Changing a minibinder against a glutathione peroxidase

A cysteine lies in a surface loop of the target, a glutathione peroxidase from Saprospirales, flanked by a glutamate and a glycine and close to a tryptophan. The binder is a helical protein of 94 residues that covers this patch. All structures and outcomes here are computed predictions, not measurements.

Target sequence: MKAIYDIEIKGIDGSRIDLHQYEGKKILIVNVASECGYTPQYTQMQELYDNYQDSLVVIGVPCDDFGGQEPGSHEEILKFCKSKYSVTFPMTEKVGIIHHTHPLFQFLSQKSLNGRLETDVTWNFHKFIIDEQGHLLAHFPSSISPLSDDIISLIATDHGG

Starting binder: RERLVKKLIELLEELIEKSQNFPFFLAYLKEVLEEVKNEPEEYTVETLVRRARNAAMEYGPRHPPPGVDKEEAKKEGQRIYRKFEEAYEEYENQ

This is the structural model for those sequences.
């Protein structure tokens, strides 16, 4: 029902991320952490981004609420992502999901806001897929690889009509 | 410092041996093991210890070994976590 594009979120470097720049592309949003057993999924997130850059943006959203596994500063998080996983997709500021829930995750979690799905994020590396018009399309739990057949099928299929 | 690194390696290798069925978790453990062995300049000792001991907390709840009771695996992870804490406390008291 509602598109994601008016939601404001800062980049990890303090810049503004204007989601309107991604109109016409799918968006994969993943809450991330540097000290999680799923942290190696950064590799698959980067590979997905590299393979589909013309039609997809990947956005990593750091959050410390699950197991305290993202304790670092924005500078430390960014350095980790770039040095360890060569991340080139956008990273946001660190946000709250359980406590002081950021409007982005209010939208992603609440059917009354997104018009499609009601879900709880319960761990690091939960995935949300937004279609080419900014509408929430699907979500996947932490254990599902960013390169799973289900995710690739959605990314490779034009939902923009 | 050398004593801490040796203990971290031993505990990480124990977790790796127990985690062969979990490719992401195994990859994480191997990355931390490599970091501990190479002592990269951008990581403090506290950060290396934290990255290592956080894995012990996930062992049972997030990555339960096949055929092992989930609650038993959780207790084993907690035991290993405490060993990481003890090693770090010993280092800090030098």
């Amino acid at each position: 029902m509602k598109a994601i594009y008016d939601i404001e979120i800062k980049g990890i470097d303090g810049s503004r991320i204007d989601l309107h720049q991604y109109e016409g592309k799918k968006i994969l949003i993943v809450n991330v952490a540097s000290e999680c057993g799923y942290t190696p999924q950064y590799t698959q997130m980067q590979e997905l981004y590299d393979n589909y850059q013309d039609s997809l943006v990947v956005i990593g959203v750091p959050c410390d609420d699950f197991g305290g596994q993202e304790p670092g500063s924005h500078e430390e998080i960014l350095k980790f992502c770039k040095s360890k996983y060569s991340v080139t997709f956008p990273m946001t500021e660190k946000v709250g999901i359980i406590h002081h829930t950021h409007p982005l995750f209010q939208f992603l979690s609440q059917k009354s806001l997104n018009g499609r799905l009601e879900t709880d994020v319960t761990w690091n590396f939960h995935k949300f897929i937004i279609d080419e018009q900014g509408h929430l399309l699907a979500h996947f739990p932490s254990s599902i690889s960013p390169l799973s057949d289900d995710i690739i099928s959605l990314i490779a299929t034009d939902h923009g009509g | 410092r050398e004593r801490l690194v040796k203990k971290l390696i031993e505990l990480l290798e124990e977790l790796i041996e127990k985690s062969q069925n979990f490719p992401f978790f195994l990859a994480y453990l191997k990355e931390v093991l490599e970091e501990v062995k190479n002592e990269p300049e951008e990581y403090t000792v506290e950060t290396l210890v934290r990255r290592a001991r956080n894995a012990a907390m996930e062992y049972g709840p997030r990555h339960p070994p096949p055929g092992v009771d989930k609650e038993e695996a959780k207790k084993e992870g907690q035991r290993i976590y405490r060993k990481f804490e003890e090693a770090y406390e010993e280092y800090e008291n030098q």

The target's cysteine is C36. Loops supply it along with S34, E35, G37, Q69, P71, W123 and S145, while helices supply Y38, P40, Q41, Q44 and K84. The binder presents F24, F25, A27, Y28, E31 and E35 from its second helix, R50, R51 and E58 from its third, and R62 and H63 from the loop that follows. Both chains have an E35, so ownership matters. Every change is made in the binder, and each trial is compared with the parent, the best design up to that point.

Trial 1. R62M is predicted to bind better. The binder's R62 lies against the target's W123, and methionine keeps that contact with a flexible, uncharged side chain. A plausible reading is that the indole ring needs only a nonpolar partner, which methionine supplies without bringing a charge to the interface. Elsewhere, the binder's E31 gains a salt bridge to the target's K84. The variant becomes the parent.

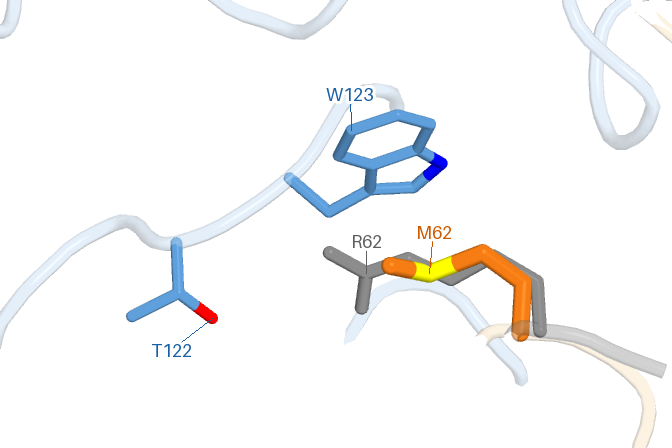
R62M beside the target's T122 and W123, with the old side chain in gray, the new one in orange and target residues in blue. The close-ups each come from a single predicted structure, whose polar contacts are dashed; the description keeps to bonds found in a majority of the models.

Trial 2. For L11I/R51K/E85K, we would expect stronger binding than the parent's. Binder positions 11 and 85, in the first and fourth helices, have no lasting contact with the target. R51 hydrogen-bonds to the backbone of the target's S34 and rests on the target's E35; lysine gives up the bond but keeps the packing and a positive charge near that acid. Around it, the binder's Y28 gains a hydrogen bond to the backbone of the target's E35, while the binder's N54 loses a bond to that glutamate and settles against the target's Q69. The binder's R50 also picks up the target's P71. No single change can be credited, and all three are carried forward.

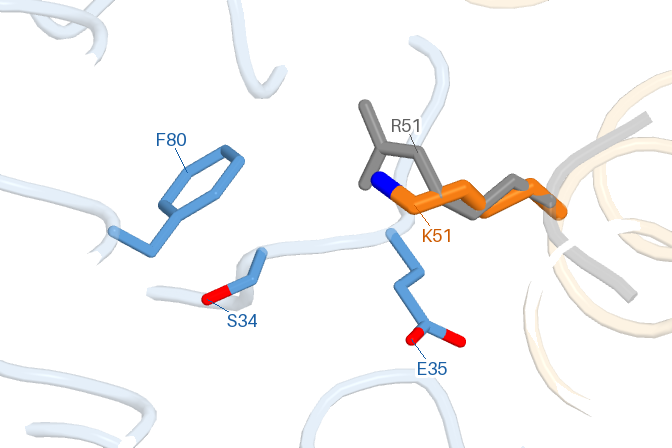
R51K with the target's S34, E35 and F80.

Trial 3. Binding after F25W/M62Q is predicted to be much weaker. In the parent, the backbone of the binder's F25 hydrogen-bonds to the backbone of the target's G37, and the binder's M62 lies on the target's W123. The variant has no reliable docked arrangement, so its contacts cannot be read. Tryptophan may be too bulky at 25, or glutamine too polar for the indole, but the pair does not separate these possibilities. The parent stays.

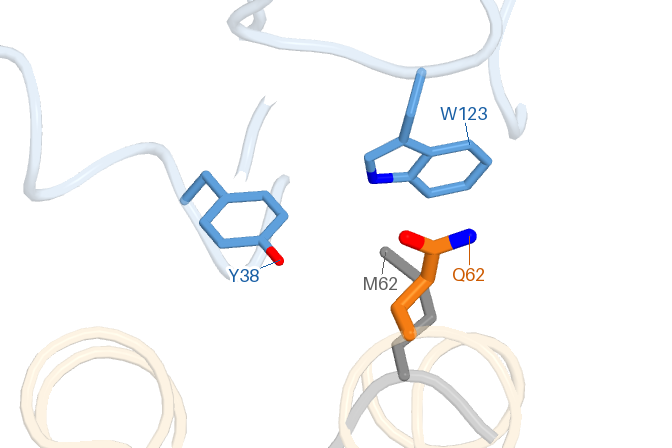
M62Q with the target's Y38 and W123.

Trial 4. The E58H variant is modelled as a severely impaired binder. From the third helix, the binder's E58 hydrogen-bonds to the target's G37 backbone and Q69, and also leans on the target's W123. Histidine replaces a flexible, charged acceptor with a shorter, rigid ring that probably cannot serve all these partners at once. The variant finds no dependable placement and is dropped.

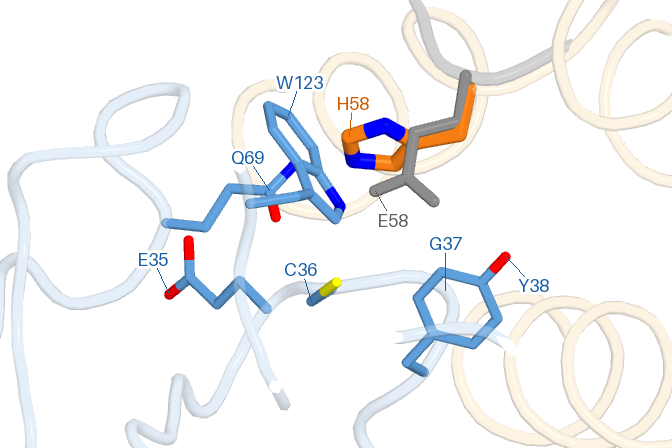
E58H, laid onto the parent's pose, with the target's E35, C36, G37, Y38, Q69 and W123.

Trial 5. E35R is predicted to bind far worse. This is the binder's E35, which forms a salt bridge with the target's K84 in the parent. Arginine reverses the charge facing that lysine, and repulsion is a reasonable inference, although the modelled complex is too uncertain to show it. The glutamate is retained.

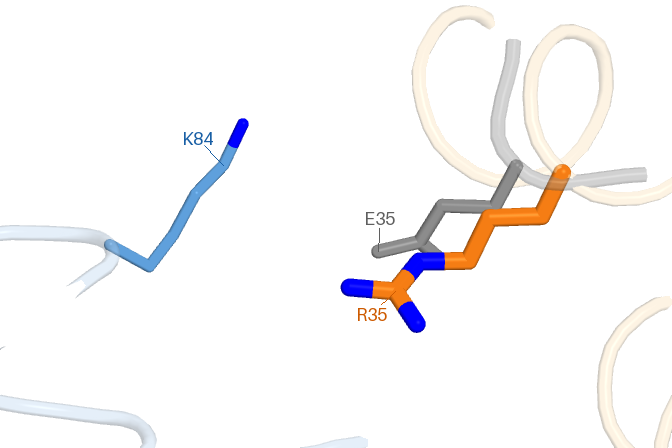
The binder's E35R with the target's K84.

Trial 6. For F24L, the expected binding is far below the parent's. The binder's F24 spreads its ring across the target's Y38, P40, Q41, Q44 and S145. Leucine is still hydrophobic, but it is smaller and lacks a flat face, which suggests that this surface asks for a particular shape as well as nonpolar character. No convincing complex emerges, and phenylalanine stays.

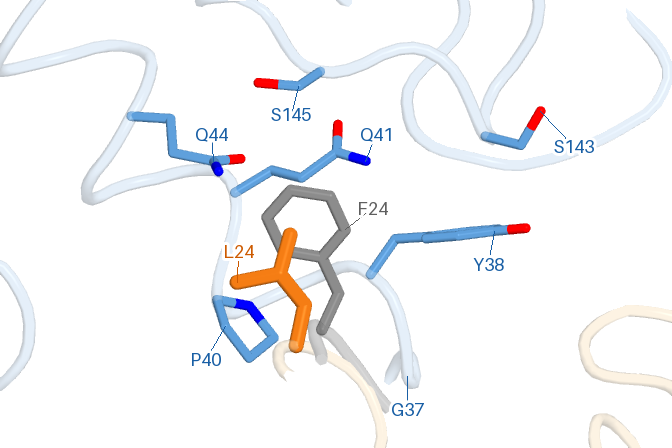
F24L with the target's G37, Y38, P40, Q41, Q44, S143 and S145.

Trial 7. Binding after V36L/E46K is predicted to be stronger. Neither binder position, in the second and third helices respectively, touches the target consistently before or after. At the interface, the binder's E31 now packs against the target's K84 as well as pairing with its charge, and the binder's R50 leaves the target's P71. These small shifts do not clearly explain the gain. Leucine favors a helix more than valine does, and E46K alters the surface charge, so the effect may be indirect. Both changes enter the parent.

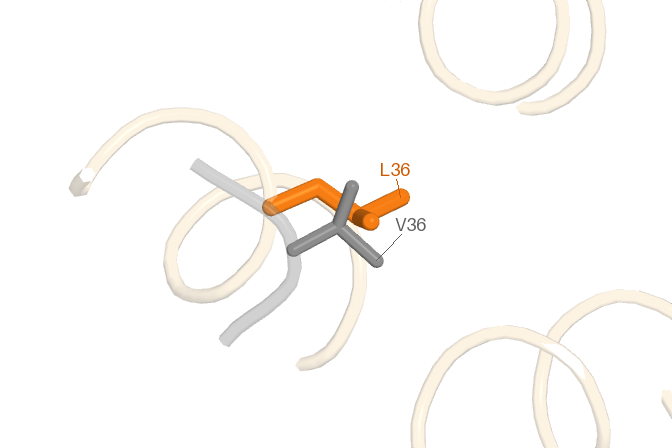
V36L in the binder, with no target residue near enough to be drawn.

Trial 8. The H63I variant is modelled as a much poorer binder. The binder's H63 only grazes the target's Y38, whereas isoleucine presses on both Y38 and G37, and the backbone of the binder's M62 gains a hydrogen bond to Y38. However, the backbone bond between the binder's F25 and the target's G37 disappears. The branched side chain may win its new contacts by disturbing a more valuable one. The change is discarded.

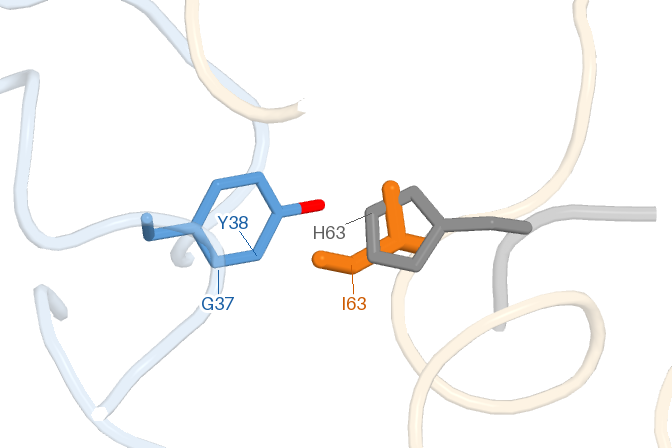
H63I with the target's G37 and Y38.

Trial 9. F24D/Y28F/K51I is predicted to bind far worse. Aspartate at binder position 24 trades the ring's broad packing for hydrogen bonds to the target's Q41 and Q44. F28 still covers the target's E35, C36, G37 and P40, but without a hydroxyl it loses the bond to the E35 backbone. I51 still touches that glutamate but offers no opposite charge.

The binder's N54 also loses its hold on the target's E35 backbone and Q69, and the binder's E31 no longer packs on the target's K84. New contacts from the binder's M62 and H63 to the target's Y38 evidently do not compensate. The lost ring at 24 is a likely contributor, given trial 6, but all three changes are suspect and none is kept.

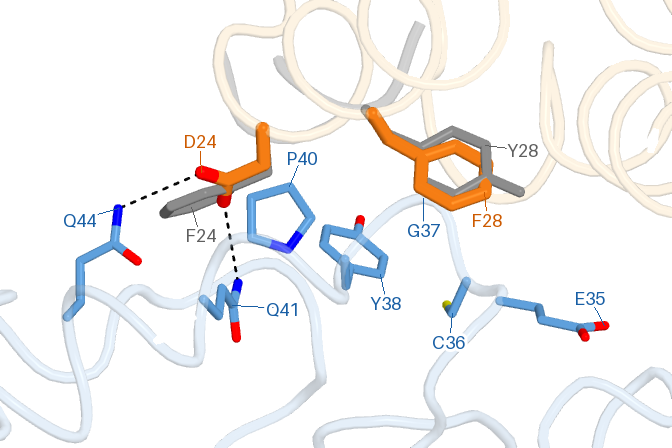
F24D and Y28F with the target's E35, C36, G37, Y38, P40, Q41 and Q44.

Trial 10. For F24K/E58D, we would expect much weaker binding than the parent's. Lysine puts a flexible, charged chain where the binder's ring covers the target's Y38 and P40. Aspartate shortens the acid that reaches the target's G37, Q69 and W123. Either could loosen the complex, and with no trustworthy docking to inspect, their shares remain unknown. The parent is unchanged.

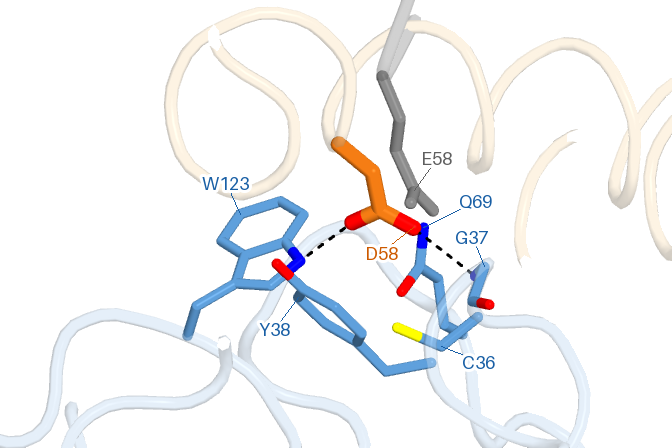
E58D with the target's C36, G37, Y38, Q69 and W123.

Trial 11. Binding after E31Y/R50K/M62K is predicted to fall sharply. Tyrosine removes the charge with which the binder's E31 pairs with the target's K84. Lysine at 50 remains positive, but lacks the reach and forked tip of the arginine that bridges to the target's E35. Lysine at 62 returns a charge to the neighborhood of the target's W123. The variant has no well-defined position on the target, and the loss cannot be assigned to one change. All three are set aside.

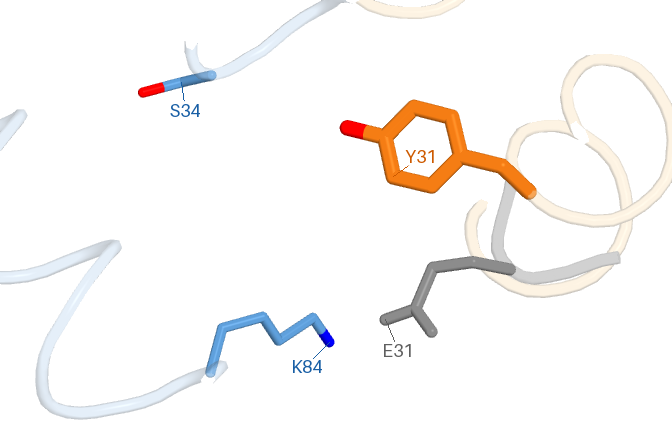
E31Y, laid onto the parent's pose, with the target's S34 and K84.

Trial 12. The A55G/P64V variant is modelled as a poorer binder. Neither binder position holds a steady contact with the target in either form, and the only new contact, from the binder's H63 to the target's Y38, does not explain the decline. Glycine tends to destabilize helices, and replacing proline frees a loop, so the backbone carrying the binder's E58 and M62 may become less well ordered. The parent stands.

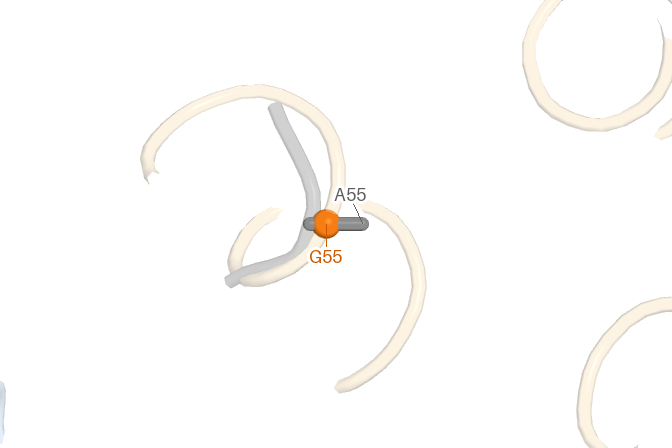
A55G in the binder, with no target residue near enough to be drawn.

Trial 13. E58D is predicted to bind far worse. Here the shorter acid is tested alone. It keeps the hydrogen bonds to the target's G37 backbone and Q69 but no longer lies against the target's W123. New contacts from the binder's R50 to the target's P71, and from the binder's N54 to the target's E35, do not rescue it. The inference is that glutamate's extra methylene matters, letting it bond and pack at the same time. E58 is retained.

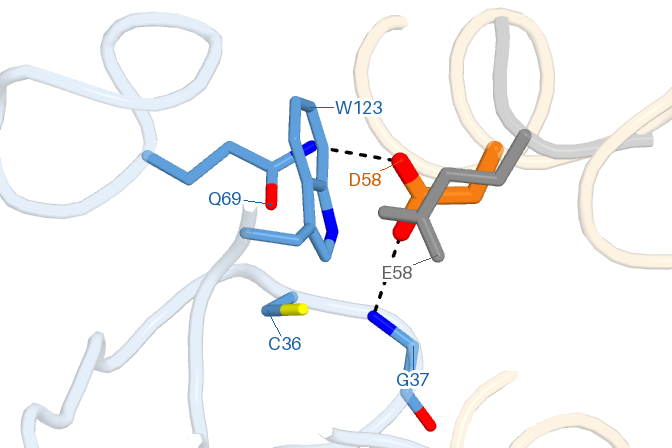
E58D with the target's C36, G37, Q69 and W123.

Trial 14. For Y28F/R50N/E58V, the expected binding is much weaker than the parent's. Each change removes a polar feature from the binder: the hydroxyl that bonds to the target's E35 backbone, the positive charge that pairs with that glutamate, and the carboxylate that meets the target's G37 and Q69. No credible complex is obtained. Losing E58 might be enough, judging from trials 4 and 13, so little can be concluded about the other two. The variant is dropped.

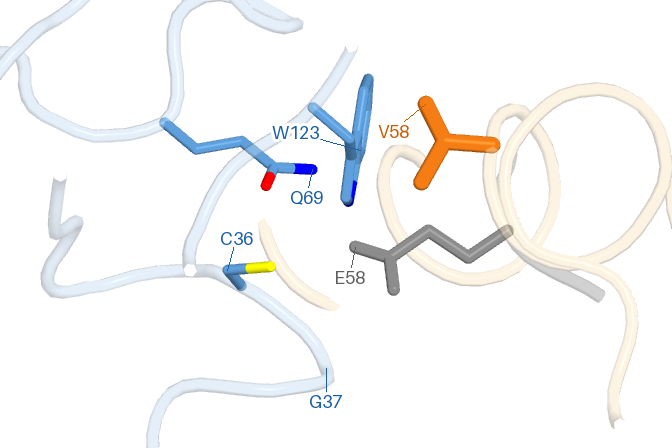
E58V, laid onto the parent's pose, with the target's C36, G37, Q69 and W123.

Trial 15. Binding after F24Y is predicted to be much weaker. Tyrosine preserves the ring's packing on the target's Y38, P40, Q41, Q44 and S145, and even adds a hydrogen bond to S145. The contacts therefore do not account for the result. The hydroxyl may crowd the site or pay more to shed water than its bond returns. F24 stays.

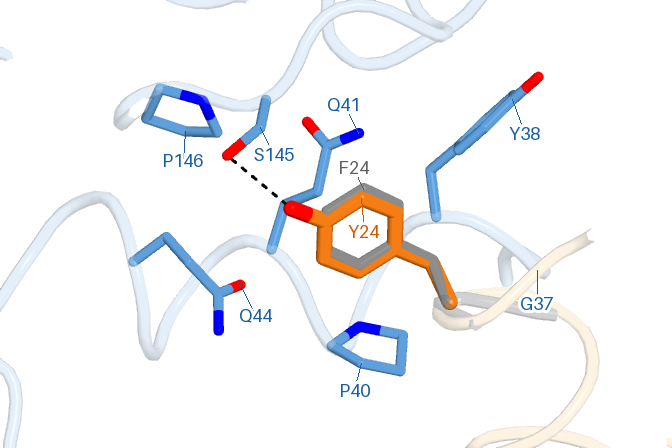
F24Y with the target's G37, Y38, P40, Q41, Q44, S145 and P146.

Trial 16. The Y28K variant is modelled as a greatly weakened binder. The binder's Y28 lies across the target's E35, C36, G37 and P40, with a hydrogen bond to the E35 backbone. Lysine might seem suited to a nearby acid, but its narrow chain probably cannot replace a ring's cover over this stretch. The variant does not dock with any certainty and is not kept.

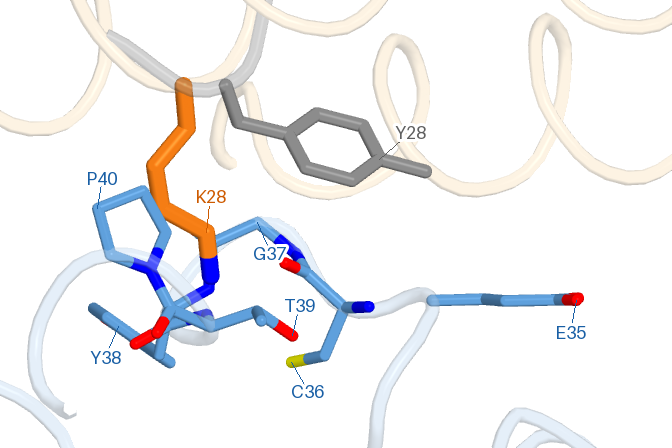
Y28K, laid onto the parent's pose, with the target's E35, C36, G37, Y38, T39 and P40.

Trial 17. F25L is predicted to bind far worse. The backbone bond from binder position 25 to the target's G37 survives, and the binder's E31 gains a hydrogen bond to the target's Y85, so the contacts offer no explanation. The phenyl ring may instead help to pack the binder itself and hold the second helix in place. The parent is kept.

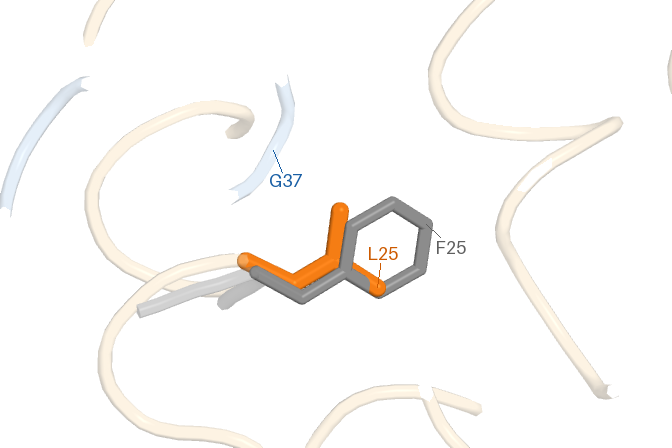
F25L with the target's G37.

Trial 18. For F25H, we would expect binding far weaker than the parent's. Histidine is aromatic, but smaller and more polar than phenylalanine, and the variant has no reliable placement in which to check the bond to the target's G37. Together with leucine, and less directly tryptophan, it suggests that position 25 depends on the size, shape and nonpolar character of a phenyl ring. The change is not adopted.

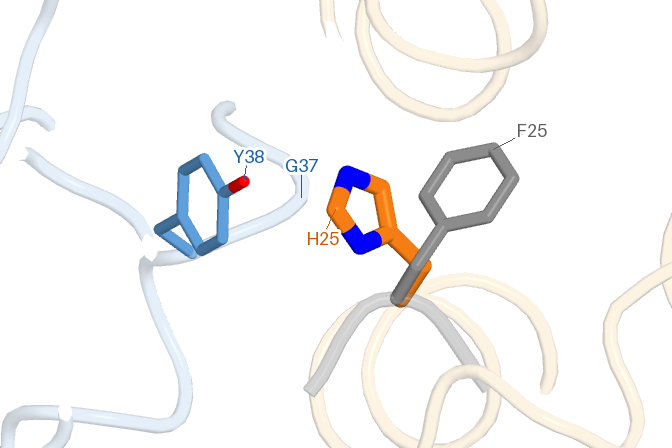
F25H with the target's G37 and Y38.

The best design overall is that of trial 7, which carries L11I/V36L/E46K/R51K/R62M/E85K. It is predicted to bind far better than the starting binder, and its interface is modelled with confidence.

Final binder: RERLVKKLIEILEELIEKSQNFPFFLAYLKEVLEELKNEPEEYTVKTLVRKARNAAMEYGPMHPPPGVDKEEAKKEGQRIYRKFKEAYEEYENQ

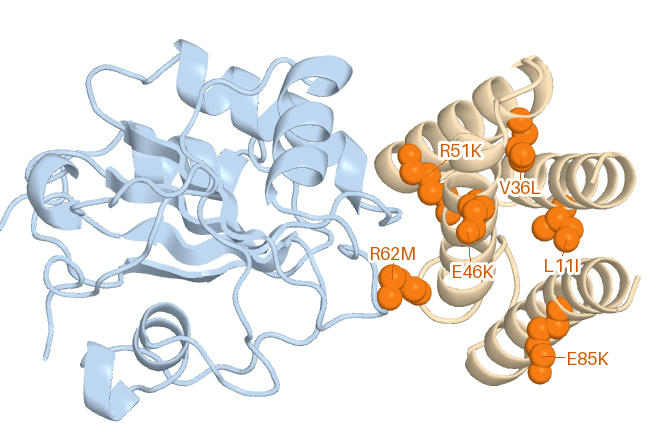
The whole final complex, with the target in pale blue, the binder in pale orange and the side chains that differ from the start as orange spheres.

The predictions favor a binder that covers the target's cysteine loop with aromatic rings and meets its backbone with hydrogen bonds. On the binder, that means phenylalanine at 24 over the target's Y38 and P40, phenylalanine at 25 with its backbone bonded to the target's G37, and tyrosine at 28 across the target's E35 to G37. Position 58 calls for the full length of glutamate to reach the target's G37, Q69 and W123, and methionine is preferred to arginine at 62 beside W123.

Around this center, the favored design matches charges. The binder's R50 and K51 meet the target's E35, whose backbone also bonds to the binder's N54. The binder's E31 pairs with the target's K84, and the binder's E35 is better left acidic, although its own salt bridge is absent from the final model.

The predictions argue against altering the rings at 24 and 25 even conservatively, putting lysine at 28, shortening the acid at 58, placing isoleucine at 63, or loosening positions 55 and 64 together. An added hydrogen bond or contact is not in itself a sign of better predicted binding.